Side-chain swaps in a nanobody against 3-deoxy-manno-octulosonate cytidylyltransferase

Target sequence: MSFSVVVPARYASARLPGKALADLAGKPMVLRVAERCLLSAAGQVWVATDDQRIADAVGERCPVVMTRPDHPSGTDRLQEVVTQLGLADDDIIVNVQGDEPLIPPEVINQVAENLAANPDCQMATLCEPITAAGDLFSADICKVVFDNRGRALYFSRAPIPWDRTAFAKDREQLGDGEWWRHIGIYAYRAGFLHQFVNWPPAPLEKLESLEQLRALANGAAIHVAPACKDVPGGVDTPEDLERMRTLLRGGAHD

Starting nanobody, numbered sequentially along the chain: QVQLVESGGGLVQAGGSLRLSCTASGRTSDIILMAWFRQAPGKERDRVSAILWDEGSTWYHDSVKGRFTISRDNAKNTVYLQMNSLKPEDTAVYYCAAGEFIFSTGEEGYDYWGQGTQVTVSS

The predicted pose of the binder on its target:
Amino acid sequence: MSFSVVVPARYASARLPGKALADLAGKPMVLRVAERCLLSAAGQVWVATDDQRIADAVGERCPVVMTRPDHPSGTDRLQEVVTQLGLADDDIIVNVQGDEPLIPPEVINQVAENLAANPDCQMATLCEPITAAGDLFSADICKVVFDNRGRALYFSRAPIPWDRTAFAKDREQLGDGEWWRHIGIYAYRAGFLHQFVNWPPAPLEKLESLEQLRALANGAAIHVAPACKDVPGGVDTPEDLERMRTLLRGGAHD
Amino acid sequence: QVQLVESGGGLVQAGGSLRLSCTASGRTSDIILMAWFRQAPGKERDRVSAILWDEGSTWYHDSVKGRFTISRDNAKNTVYLQMNSLKPEDTAVYYCAAGEFIFSTGEEGYDYWGQGTQVTVSS
């Protein structure tokens, strides 16, 4: 089956301004991410941006879809991409963030294949185990619970599921349960994006600041599965950027 | 502007090994990805393995994973495909390809192609 990858990139970033253009061993970070997507099974790869500096930096090396600057979210931008590219309603798109230059290509393939294999779902995403209580209780980490068929039941910044007995006593250790951290990579059916952007933000979505809850609030199913490979963290800070630079420069061992 | 020359094909018994080489010449500074494709008689040309030229990350088709290894020598502008534990179904013409533009993972996303080298694996 065939799917497309879209790499969204904005100039603005709260922690690292201009990070999409940050140099990683002679290339902008967004371009490194797009290159890595060529190791996936995607039929096509696109960069989507509203900023001419990004378009100029990558335009001759990667196809660019220029989008409106006033989108309220990256998902709205992605819907504009679907329209500009003329994608059919059943076409599958994977949204690969422009700050993940080490995203495993297998994970890109997995989320697309999972969506294709689950025709009752409109979206697919991934998760990984939480092994530290600090991560479970962190409001910066999105947790997901799902049913035995891999359908998301809920996403939350709260510690879900709640271990009633253990967490009444000690919130510094995890017991024998399973807790899952959401990995923010998505596959979408192109036609679903048209519906999604026409729905107003849901009350659950606003409270949690989790956009995917708009889909659940409107009865759309989201497939979730554990990622088939460890997904390295993206680049959010100057320290992350320097670590990534070191990894790319040190990849050639004597 | 870029020329690709393959070598190393030939006839080998099942279970044997071959090493293919592909040397790039000309204006190679814009190459981002090199790959091996293969085409068996009556079949489409399929990507077998790929390598990002700068950082060296690799990809393998499931049918060759664990048996084939792609590698590069940037000083020689050369990519290699080490093919071990060869099977009769690996019999194909193998093509080296190079891409300068991030467009597609299929053959239409590669700008330059070698002439191909025959690999024949006998029973």

All structures and binding outcomes here are computed predictions, not measurements.

Problem: How does the starting nanobody fare with D30->W/T105->A, in CDR1 and CDR3?

Solution: Predicted affinity increases, making this mutant the incumbent. W30 gives up aspartate's salt bridge to target R61. A105 keeps threonine's contacts with target L38 and A42, adds A41, and bonds to A42 backbone to backbone. A small side chain may let the main chains meet, though neither swap is tested alone.

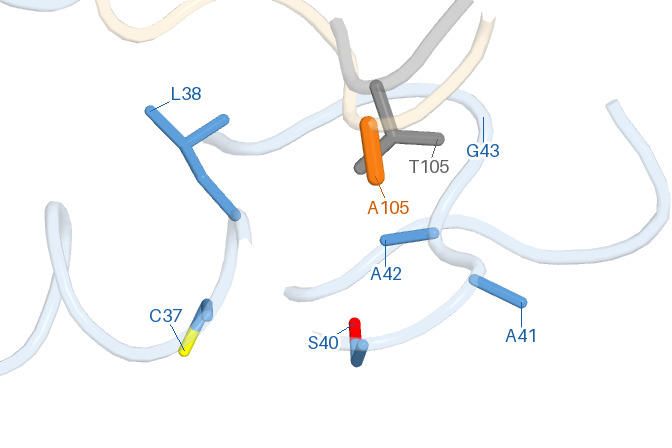
T105->A beside target L38, A41 and A42, with the old side chain gray, the new one orange and the target's residues blue. The close-ups each come from a single predicted structure, whose polar contacts are dashed; the text counts only contacts that most of the models share.

Problem: What follows from I32->Y/T58->I, in CDR1 and CDR2?

Solution: The mutant is expected to be a much weaker binder. Like isoleucine, Y32 lies against target E35, but it trades target R61 for L38. Binder position 58 only grazes the target either way, so an ill-fitting aromatic ring at 32 is the likelier cause.

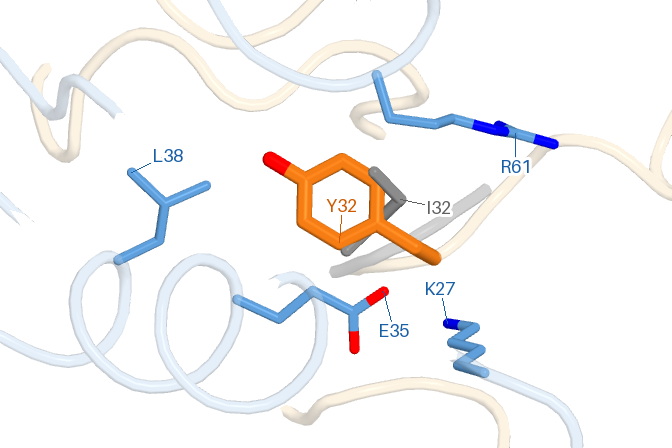
I32->Y near target E35, L38 and R61.

Problem: What about I32->Y/D54->M, in the same loops?

Solution: Predicted affinity decreases sharply, and the mutant cannot be placed reliably. Binder D54 forms salt bridges with target K27 and R32, which neutral methionine cannot replace. Y32 may also contribute.

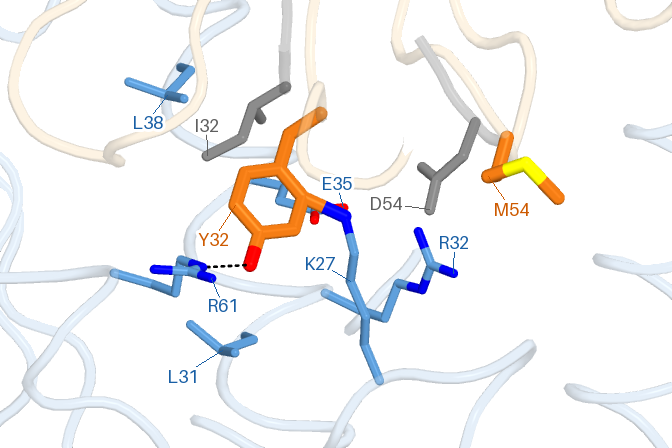
I32->Y/D54->M near target K27, R32, E35 and R61.

Problem: How does W30->D/G106->T, in CDR1 and CDR3, compare with the incumbent?

Solution: It is predicted to improve binding, and both swaps are kept. W30 only brushes target R61, and the restored aspartate makes no lasting contact here. T106, like glycine, just skims the target loop around A42. The contacts do not explain the gain.

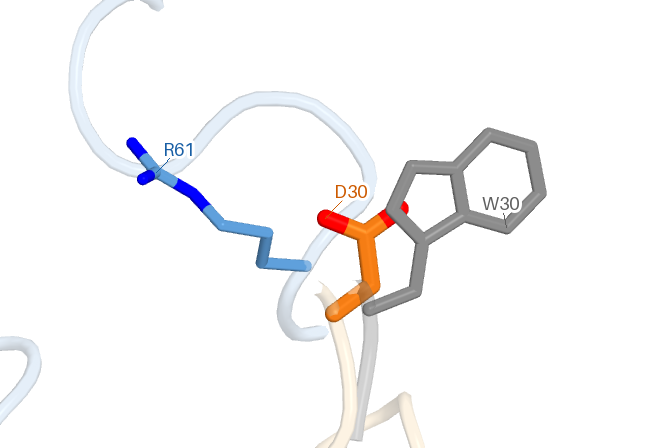
W30->D near target R61.

Problem: What does L33->T/G56->Q do, in CDR1 and CDR2?

Solution: The pair is predicted to impair binding severely, leaving the pose uncertain. Binder L33 rests against target L38, while binder G56 is only marginally in contact. Shorter, polar threonine probably covers that leucine poorly, though losing glycine's flexibility could also matter.

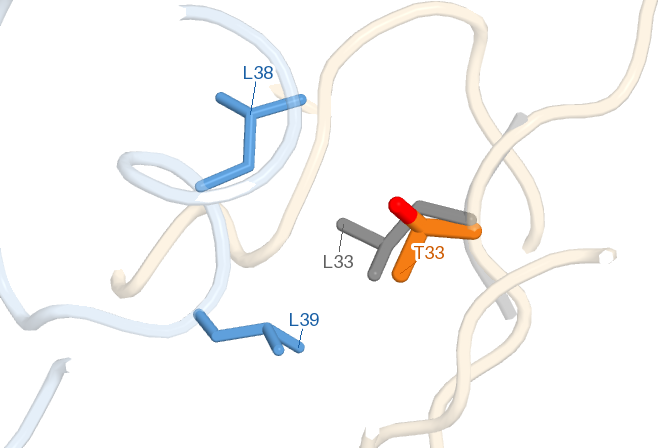
L33->T near target L38 and L39, with the mutant laid onto the incumbent's pose.

Problem: How does the CDR2 mutant D54->Y/S57->Q fare?

Solution: It is expected to be a far weaker binder. Q57 preserves serine's hydrogen bond to target R36, drops the one to H253, and leans on L39. Y54 finds no stable partner, forfeiting the salt bridges to target K27 and R32. Together with the methionine mutant, this suggests that position 54 needs its negative charge.

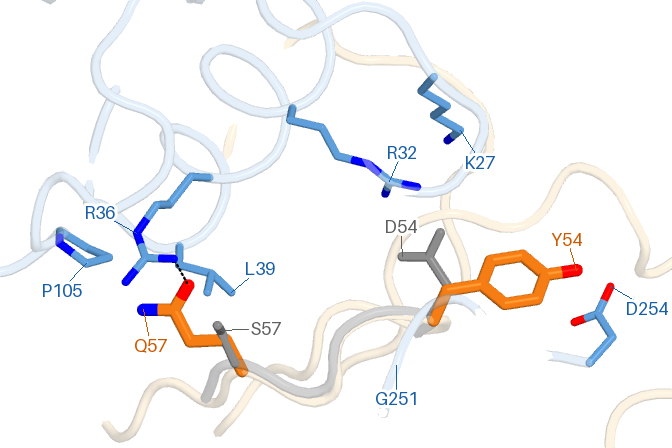
D54->Y/S57->Q near target K27, R32, R36 and L39.

Problem: What happens with I32->E/F101->V, in CDR1 and CDR3?

Solution: Predicted affinity decreases. E32 gains a salt bridge to target K27 but puts a negative charge beside target E35, where isoleucine makes nonpolar contact. Repulsion may outweigh the new pairing. Position 101 touches the target only lightly with either residue, while binder I102 loses its packing against target R61.

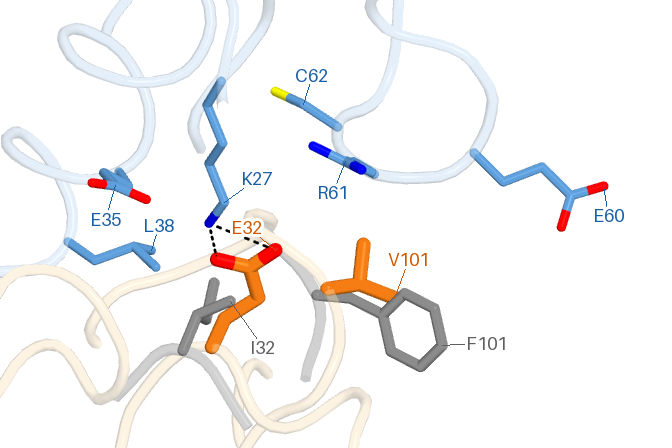
I32->E/F101->V near target K27, E35, E60 and R61.

Problem: What is the effect of G99->L/F103->G, both in CDR3?

Solution: The mutant is expected to be a stronger binder and becomes the incumbent. L99 reaches target L38, where glycine offers no regular contact. G103 retains phenylalanine's backbone pairing with target V45 and adds a hydrogen bond from its backbone to target Q44. Extra hydrophobic cover and a closer fit to the strand could both help.

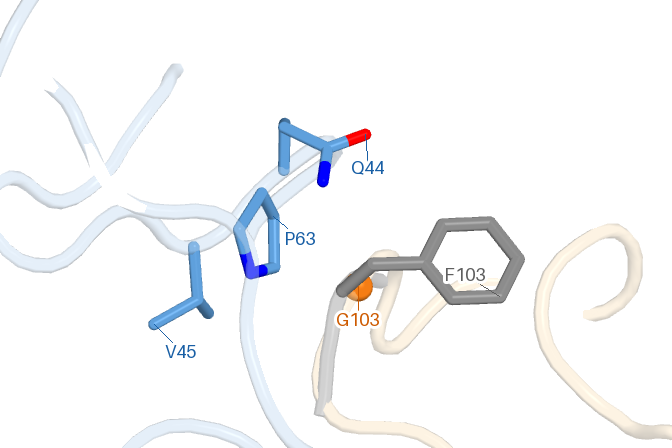
F103->G beside target Q44 and V45.

Problem: How does D30->S/A105->T, in CDR1 and CDR3, compare?

Solution: It is predicted to impair binding. In the incumbent, binder D30 again forms a salt bridge with target R61; serine keeps only the backbone hydrogen bond. T105 still bonds to target A42 but loses alanine's backbone-to-backbone link. Either loss could be responsible.

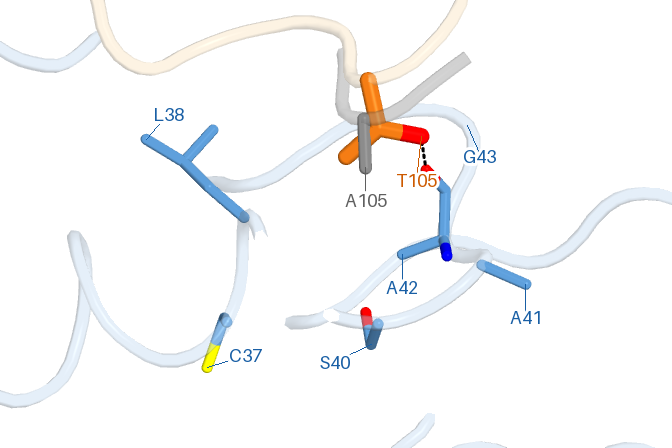
A105->T beside target L38 and A42.

Problem: What comes of L52->K/F101->Q, in CDR2 and CDR3?

Solution: Predicted affinity decreases greatly, and no dependable pose emerges. Binder L52 sits against target E35 and L39, and binder F101 now covers target E60 through P63. Charged or polar replacements probably suit these packing roles poorly.

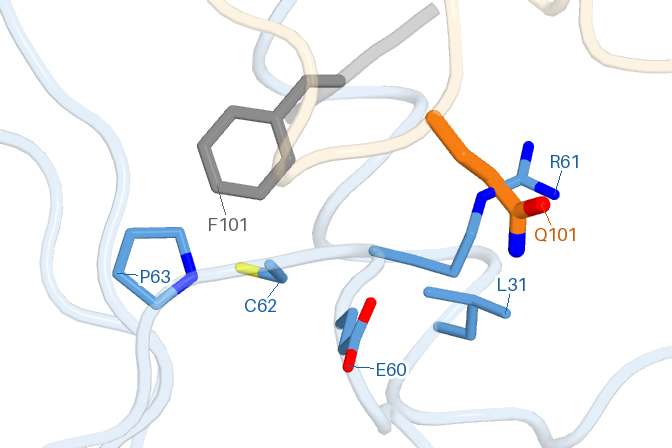
F101->Q near target E60, R61, C62 and P63, with the mutant laid onto the incumbent's pose.

Problem: What does E55->Q/I102->L do, in CDR2 and CDR3?

Solution: Predicted affinity is essentially unchanged, so the incumbent stays. Q55 settles against target R32 and L248, which glutamate only skims, and bonds to the backbone of A252. L102 occupies isoleucine's pocket among target L31, A34, L38 and C62 but loses V45. The gains and losses may cancel.

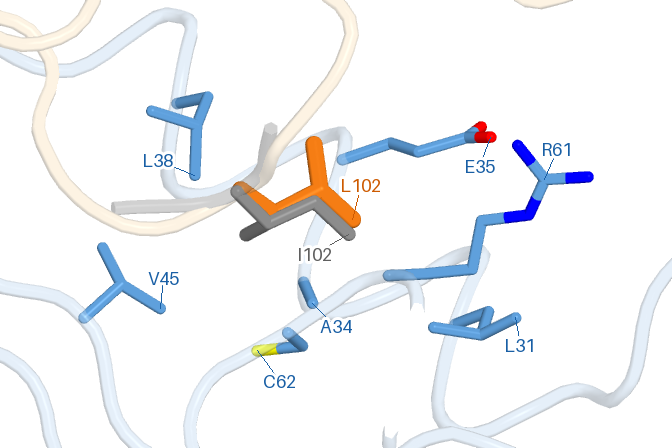
I102->L among target L31, A34, L38, V45 and C62.

Problem: How does I51->F/G103->S, in CDR2 and CDR3, fare?

Solution: The mutant is expected to bind about as well as the incumbent, which is retained. Binder position 51 hardly meets the target with either residue. S103 loses glycine's bond to target Q44 but keeps the pairing with V45, suggesting that the Q44 bond is dispensable.

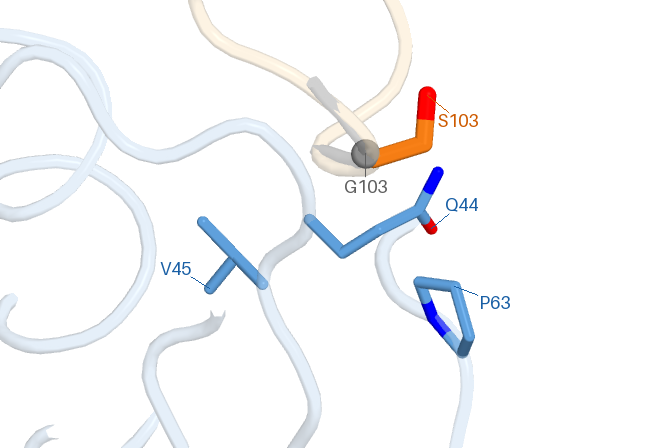
G103->S beside target Q44 and V45.

Problem: What follows from I32->L/A105->M, in CDR1 and CDR3?

Solution: The pair is predicted to impair binding greatly. L32 keeps target R61 but lets go of E35. M105 reaches further than alanine, to target C37 and V45, and its backbone bond shifts from A42 to G43. Binder I102 also loses target L31, so the extra bulk may displace the loop.

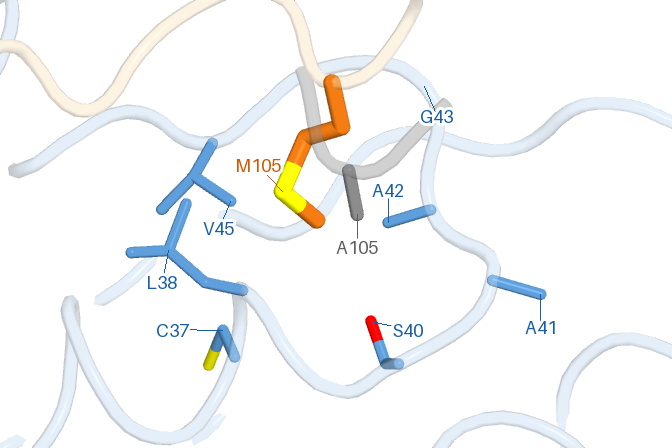
A105->M among target C37, L38, A42, G43 and V45.

Problem: What is the effect of G103->F/A105->T, both in CDR3?

Solution: The mutant is expected to be a much weaker binder. F103 lies against target Q44 instead of hydrogen bonding to it, while T105 keeps alanine's contacts and adds more. However, binder L33 loses target L39, and binder I102 loses target L31. The larger side chains may together unseat the loop.

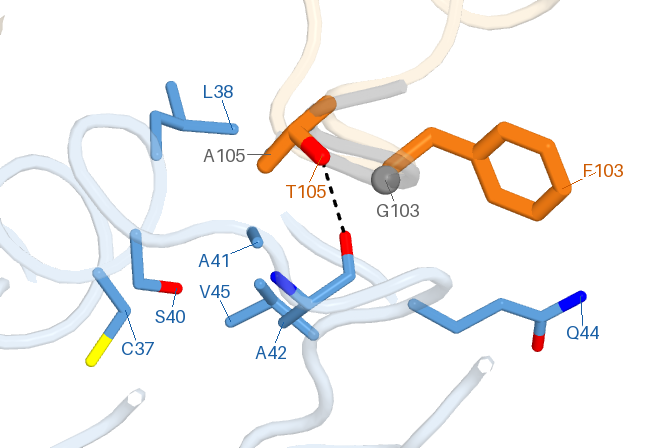
G103->F/A105->T near target L38, A42, Q44 and V45.

The best design carries G99->L/F103->G/T105->A/G106->T. It has a confidently modelled interface and is expected to be a much stronger binder than the starting nanobody.

Final sequence: QVQLVESGGGLVQAGGSLRLSCTASGRTSDIILMAWFRQAPGKERDRVSAILWDEGSTWYHDSVKGRFTISRDNAKNTVYLQMNSLKPEDTAVYYCAALEFIGSATEEGYDYWGQGTQVTVSS

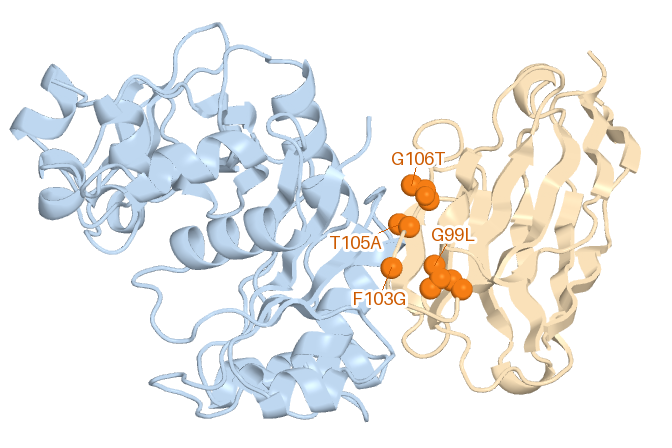
The final complex, with the target pale blue, the binder pale orange and side chains that differ from the start as orange spheres.

Against this target, the predictions favor hydrophobic cover for its L38 and L39, supplied by binder L33, L52, W59 and L99. Binder position 102 suits isoleucine or leucine in the pocket near target L31, with F101 alongside and isoleucine at 32. Small residues, glycine or serine at binder 103 and alanine at 105, appear to help CDR3 bond along the target backbone from A42 to V45.

Around this core, the predictions favor binder D54 facing target K27 and R32. Binder D30 pairs less consistently with target R61, while framework R47 bonds to the target backbone from L38 to S40 and framework K65 pairs with target E106. Because the swaps come in pairs, the cautions are inferences: avoid losing the charge at binder 54, replacing I32, making 33, 52 or 101 polar, or enlarging 105.